# A nanobody against holo-[acyl-carrier-protein] synthase

The starting design was a 116-residue nanobody, modelled against helices and a glycine-rich loop of holo-[acyl-carrier-protein] synthase from Phycisphaerae. All structures and binding effects here were computed, not measured.

Target sequence: MIAHGIDITEVPRIASMLRDHGDAFWTRVYTPAERSYCEANPARCPEHAAARFAAKEAVFKALGTGWAGGVAWTDCEVVHEPSGRPAVVLRGRALEIARAMGITRWSLSLTHTESQAAASAIAS

Starting nanobody: QVQLQESGGGLVQAGGSLRLSCVASGRTLSSVVTVWFRQAPGKERKFVAAILGSNTYYAESVKGRFTISRDNAKNTVHLQMNSLKPEDTAVYYCHSKRKYDVVDYWGKGTQVTVSS

Structure prediction before any mutation:
Amino acid sequence: MIAHGIDITEVPRIASMLRDHGDAFWTRVYTPAERSYCEANPARCPEHAAARFAAKEAVFKALGTGWAGGVAWTDCEVVHEPSGRPAVVLRGRALEIARAMGITRWSLSLTHTESQAAASAIAS
Amino acid sequence: QVQLQESGGGLVQAGGSLRLSCVASGRTLSSVVTVWFRQAPGKERKFVAAILGSNTYYAESVKGRFTISRDNAKNTVHLQMNSLKPEDTAVYYCHSKRKYDVVDYWGKGTQVTVSS
Repeated sequence: MIAHGIDITEVPRIASMLRDHGDAFWTRVYTPAERSYCEANPARCPEHAAARFAAKEAVFKALGTGWAGGVAWTDCEVVHEPSGRPAVVLRGRALEIARAMGITRWSLSLTHTESQAAASAIAS
Repeated sequence: QVQLQESGGGLVQAGGSLRLSCVASGRTLSSVVTVWFRQAPGKERKFVAAILGSNTYYAESVKGRFTISRDNAKNTVHLQMNSLKPEDTAVYYCHSKRKYDVVDYWGKGTQVTVSS
């Protein structure tokens, strides 16, 4: 294990950002694929969006710079493996940092309730 | 109404120095991330340096040559650029960054040209 990050994100906060800013918040934070996944279940959309936000935060914490290291939110994309497990794909500045640290693999775990979403990211 | 204004660019010979400044209004720079990016003609913007609180971050290509700092009294972030190379020729942009920003706040850029 090279690094680890964990984050908890309040679902109502993400819900209000989505409600108040719409496409501006979506395109700033989420890839088109992530948005499509979240919007596929309208009743759970804020929970799924908050979980992905928490996942990106957990990954950026594991990189040691948090948000400050020049990364964009969309440098980190939550995807699904054929098994259905959530996984992380990095690009851009986040990928550069990860490579410099010798990171070759990410393990991601997500969970959420109506009020909170949590993510754990382990870099190896 | 966050506004950022870069200054200090110009033409300099290789090996020379320049000091860039980014002055902000509508936002206090001591409490957010300030990032310098640069963009050479036909290229994507590239990360140069960032400051948050007392922490500083640099691209590998500029470590040891460039220094980022902040003057809180003037709400200004500086980029001291020493030992300049022709490869440093670019428009340099100041960027202000906070977690829940919904728009990007960028200055208009300042041109740095390093002649050989």

Numbering is sequential along each chain and follows no antibody scheme. The binder's V33 (CDR1), L52 and Y57 (CDR2) and framework F47 lay along the target loop spanning G64 to V71. In CDR3, K97 hydrogen-bonded to that loop's backbone, Y100 and V102 rested on the helices, and K99 and D104 formed salt bridges with the target's E57 and R28, respectively. Each variant was compared with the template, meaning the best design up to that point.

## The target's loop and helices

Y57W/Y100F gave a predicted gain and became the template. In CDR2, Y57 had touched only the target's T65, whereas the larger tryptophan also covered A68 and G69 and hydrogen-bonded to the backbone of G64. In CDR3, F100 kept the tyrosine's contacts with the target's R13, M17 and F53 and added F25, which the binder's V102 now reached too. Both mutations plausibly improved packing, but their contributions could not be separated.

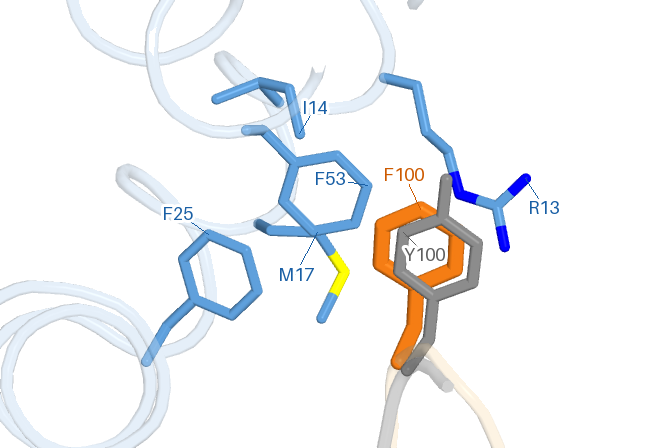
Y100F beside the target's R13, M17, F25 and F53, with the old side chain in gray, the new one in orange and target residues in blue. Here and below, any dashes link polar atoms that lie close in one sampled model; the discussion ignores those that don't recur across predictions.

V102H, in CDR3, brought a large predicted loss. Valine had sat against the target's H21, A24 and F25, and with histidine the complex could not be modelled confidently. A bigger, more polar ring may fit this largely nonpolar spot poorly.

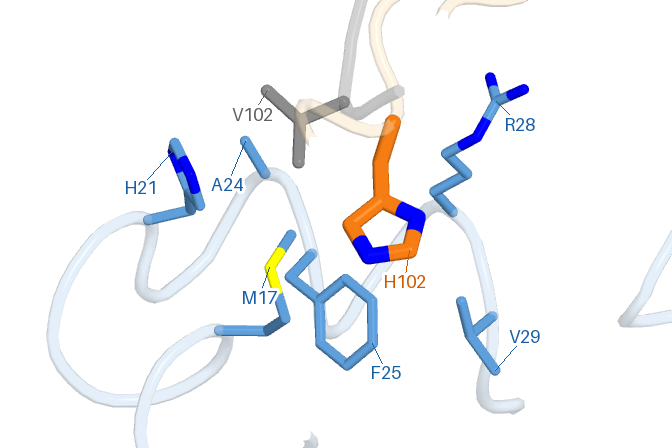
V102H overlaid on the template's pose, near the target's H21, A24 and F25.

For W57S, the predicted loss was large. No reliable binding arrangement emerged. Serine is probably too short to replace either the tryptophan's cover over the target's T65, A68 and G69 or its hydrogen bond to G64.

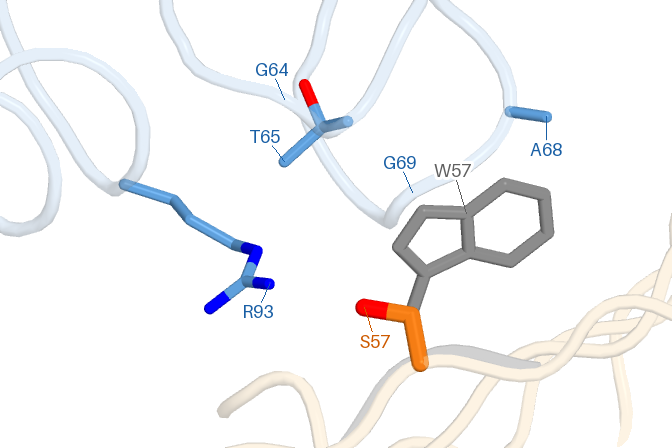
W57S placed on the template's pose, with the target's G64, T65, A68 and G69.

V102N/D104S produced a large predicted loss, leaving the nanobody's placement uncertain. It put a polar amide where valine had met the target's H21, A24 and F25, and removed the carboxylate that paired with R28. Either change could have been responsible.

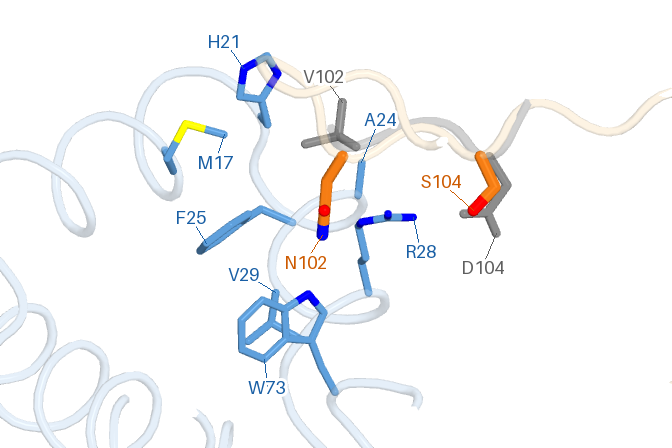
V102N/D104S superimposed on the template's pose, near the target's H21, A24, F25 and R28.

## CDR1 and CDR2 around the target's A68

L52Y was a predicted gain and was carried forward. Leucine and tyrosine both lay against the target's A68, so the contacts alone did not explain the result. A flat ring may cover that small side chain more fully.

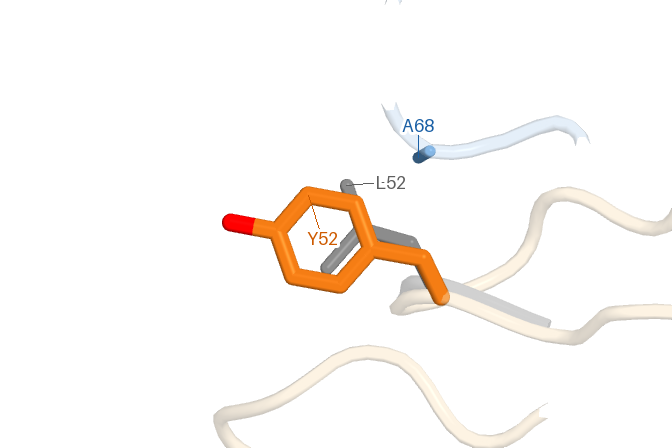
L52Y next to the target's A68.

With W57R came a large predicted loss. Arginine made a hydrogen bond to the backbone of the target's G64 but gave up the tryptophan's packing on T65, A68 and G69. This suggests that the hydrogen bond was not enough without a broad ring lying on the loop.

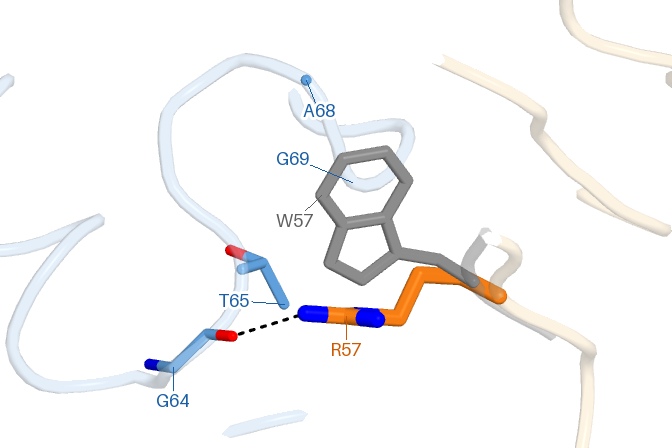
W57R alongside the target's G64, T65, A68 and G69.

V33A yielded a predicted gain and joined the template. Valine had touched only the target's A68, while alanine reached W67 as well. Trimming the branched side chain may have let CDR1 settle closer to the loop.

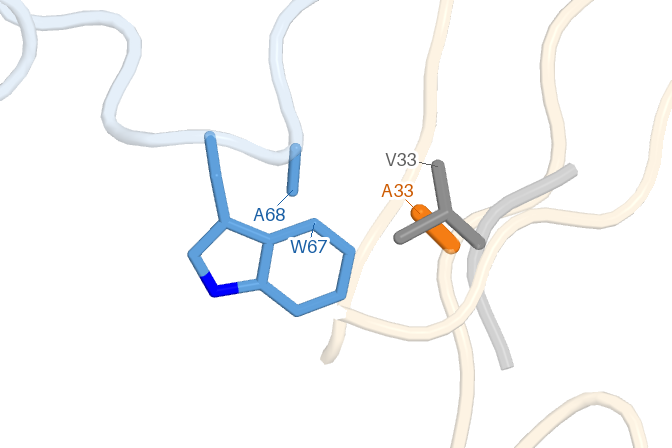
V33A with the target's W67 and A68.

A33D led to a predicted loss. Aspartate kept the contact with the target's A68 and hydrogen-bonded to the backbone of G69 and G70, but no longer touched W67. Elsewhere, the binder's V35 met the target's G70, and K99 gained a backbone hydrogen bond to W73. However, the binder's W57 lost its hold on G64 and A68, and F100 left F25. Accommodating a charged group here apparently disturbed more than the new bonds repaid.

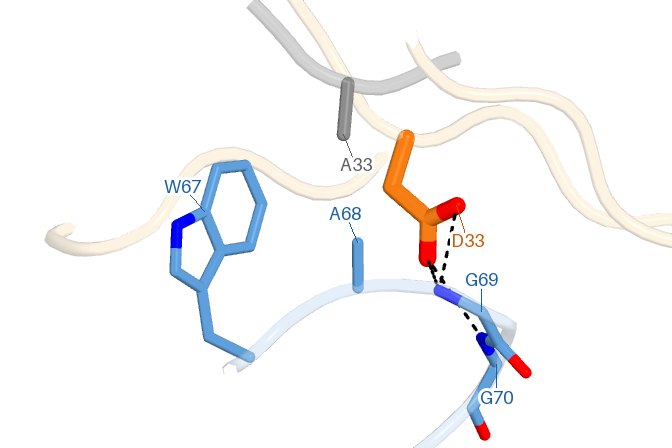
A33D beside the target's W67, A68, G69 and G70.

## CDR3 and its neighbouring loops

R98Y/D101F resulted in a large predicted loss, with no dependable model of the complex. The binder's R98 had only grazed the target's W67, and D101 had hydrogen-bonded to R28 through its backbone. Replacing two charged residues with aromatics may have reshaped CDR3, though neither mutation could be singled out.

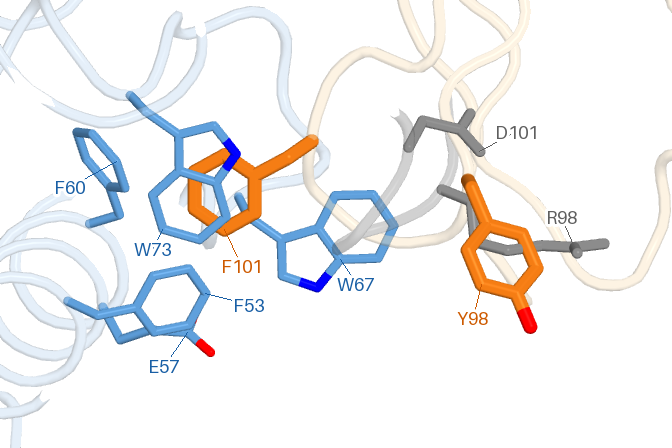
R98Y/D101F laid over the template's pose, with the target's F53, E57, F60, W67 and W73.

V32S gave a predicted gain and was kept in the template. Neither residue at this CDR1 position touched the target consistently, so the contacts offered no explanation. An effect on the shape of CDR1 is possible.

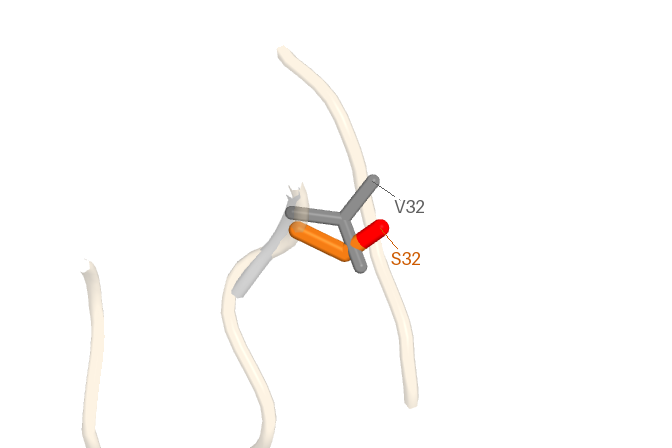
V32S, with no target residue near enough to be drawn.

K99A caused a large predicted loss, and the nanobody could not be placed with confidence. Lysine had lain among the target's F53, W67 and W73 while forming a salt bridge with E57. Its long hydrocarbon stem and charged tip suit such an aromatic site with an acid in it, and alanine supplies neither.

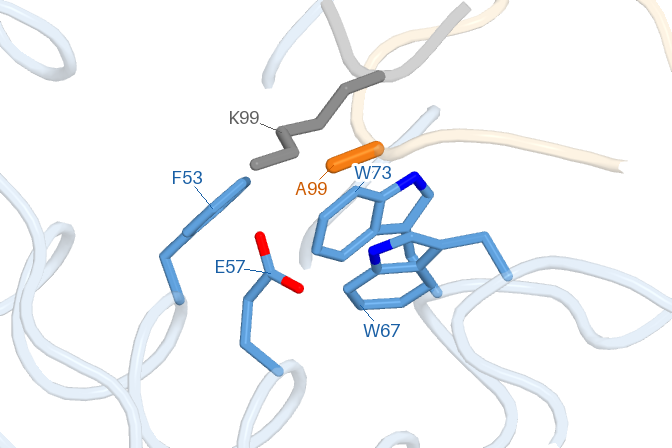
K99A among the target's F53, E57, W67 and W73.

The predicted loss from W57M/F100L was large. Methionine still touched the target's T65 and G69 but lost A68 and the hydrogen bond to G64. Leucine retained the target's M17, F25 and F53 but not R13, and the binder's A50 came away from G69. Hydrophobic character alone seemed insufficient at one or both of these ring positions.

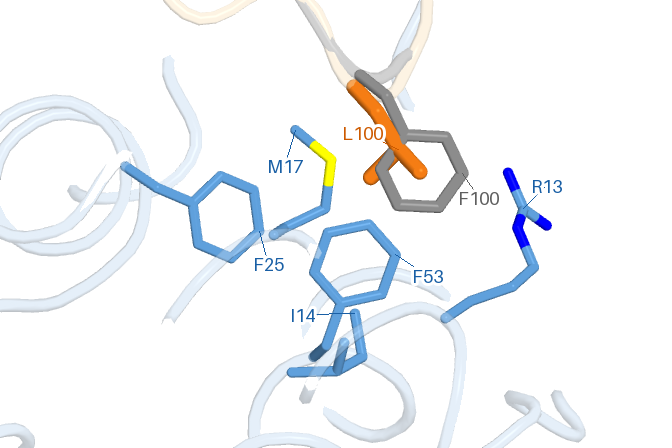
F100L near the target's R13, M17, F25 and F53.

A50W/K99I showed a large predicted loss and yielded no trustworthy pose. In CDR2, A50 had sat against the target's G69, where tryptophan may have lacked room. Isoleucine, meanwhile, could not reproduce the lysine's salt bridge to the target's E57. The two effects could not be told apart.

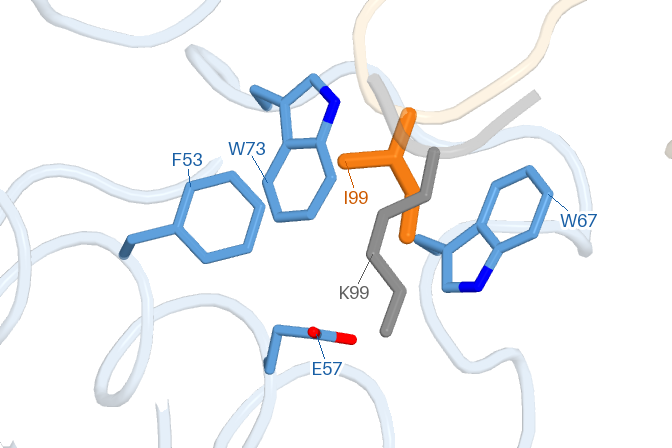
K99I set on the template's pose, with the target's F53, E57, W67 and W73.

## Around the target's W67, R28 and E57

K97R made no appreciable predicted difference, so the template kept lysine. Arginine preserved the hydrogen bonds to the backbone of the target's W67 and V71 and the packing on W67. It lost contact with A68 and brought its positive charge near the target's R28. Either long, basic side chain appeared able to hold the loop's backbone.

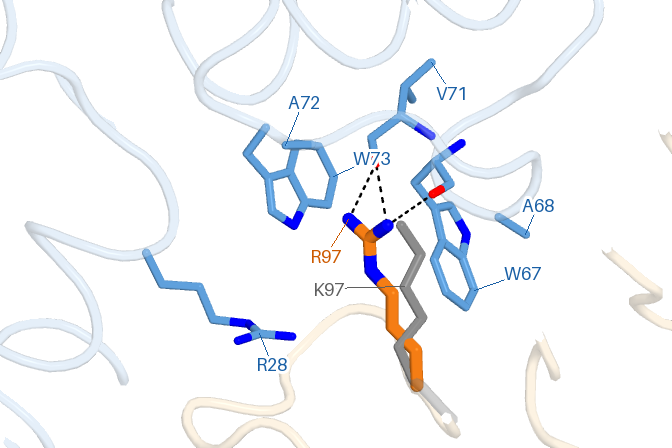
K97R with the target's R28, W67, A68 and V71.

Y52R incurred a large predicted loss. Arginine touched the target's W67 and A68, as tyrosine did in this template, although the binder's A50 lost contact with G69. That small change hardly explained the size of the effect. A flexible, charged side chain may suit this nonpolar surface less well than leucine or tyrosine.

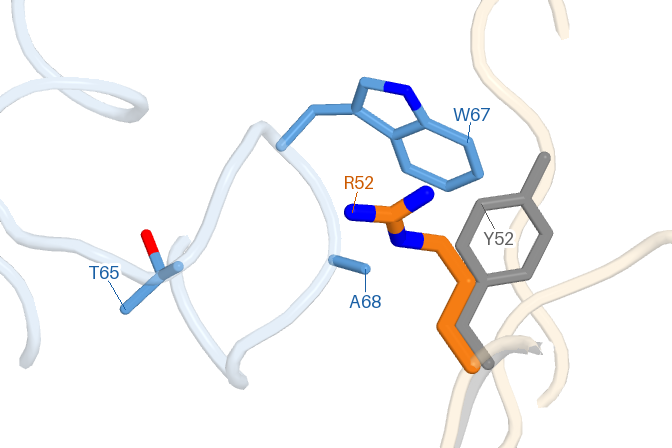
Y52R against the target's T65, W67 and A68.

D101R came out as a large predicted loss, without a well-defined complex. Aspartate's hydrogen bond to the target's R28 had used the binder's backbone, which arginine shares. Repulsion from R28 is plausible, as is a change in CDR3 shape, since both replacements tried here added bulk and removed a negative charge.

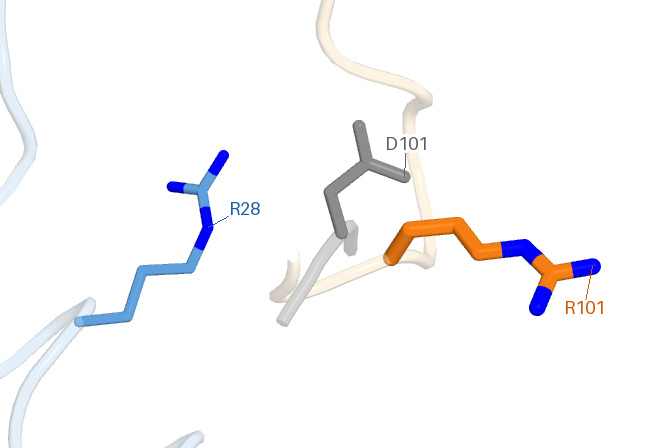
D101R overlaid on the template's pose, beside the target's R28.

K99F was a large predicted loss, and the binding arrangement was unresolved. A phenyl ring might pack with the target's F53, W67 and W73, but it offers E57 no counter-charge. Together with the alanine and isoleucine variants, this pointed to a need for lysine's combination of reach and charge.

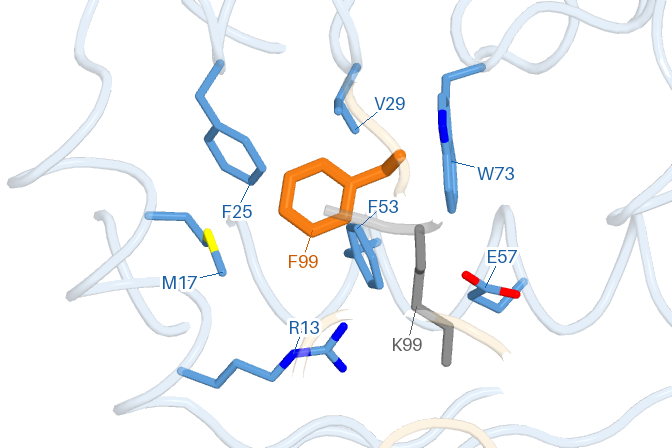
K99F among the target's F53, E57 and W73.

## The final interface

The best design overall was V32S/V33A/L52Y/Y57W/Y100F. It represented a large predicted gain over the start, and its interface was modelled with confidence.

Final nanobody: QVQLQESGGGLVQAGGSLRLSCVASGRTLSSSATVWFRQAPGKERKFVAAIYGSNTWYAESVKGRFTISRDNAKNTVHLQMNSLKPEDTAVYYCHSKRKFDVVDYWGKGTQVTVSS

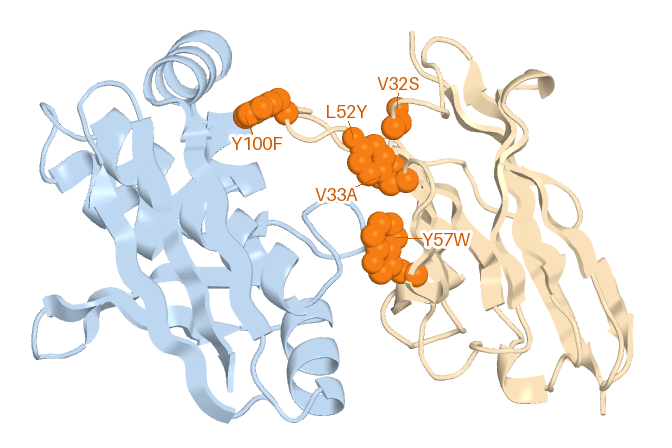
The final complex, with the target in pale blue, the binder in pale orange and side chains that differ from the start as orange spheres.

## What the target wants from a binder

Along the target's glycine-rich loop, the predictions favor broad aromatic rings beside small residues. Tryptophan at binder position 57 covered T65, A68 and G69 and bonded to G64, while tyrosine at 52 and alanine at 33 met W67 and A68. The binder's A50 and F47 completed this face, and lysine or arginine at 97 held the loop's backbone. Serine was favored over valine at 32, for unclear reasons.

On the target's helices, the predictions favor lysine at binder position 99, paired with E57 among F53, W67 and W73. The best design also placed phenylalanine at 100 against R13, M17, F25 and F53, valine at 102 against H21 and F25, and aspartates at 101 and 104 near R28. The mutations at 100 and 104 were only tested alongside others, so those preferences are less certain.

The predictions argue against replacing the lysine at binder position 99 with a nonpolar residue, losing the ring at 57, introducing charge at 33 or 52, placing arginine at 101, or making 102 more polar. New hydrogen bonds did not compensate when packing on the target's loop was lost.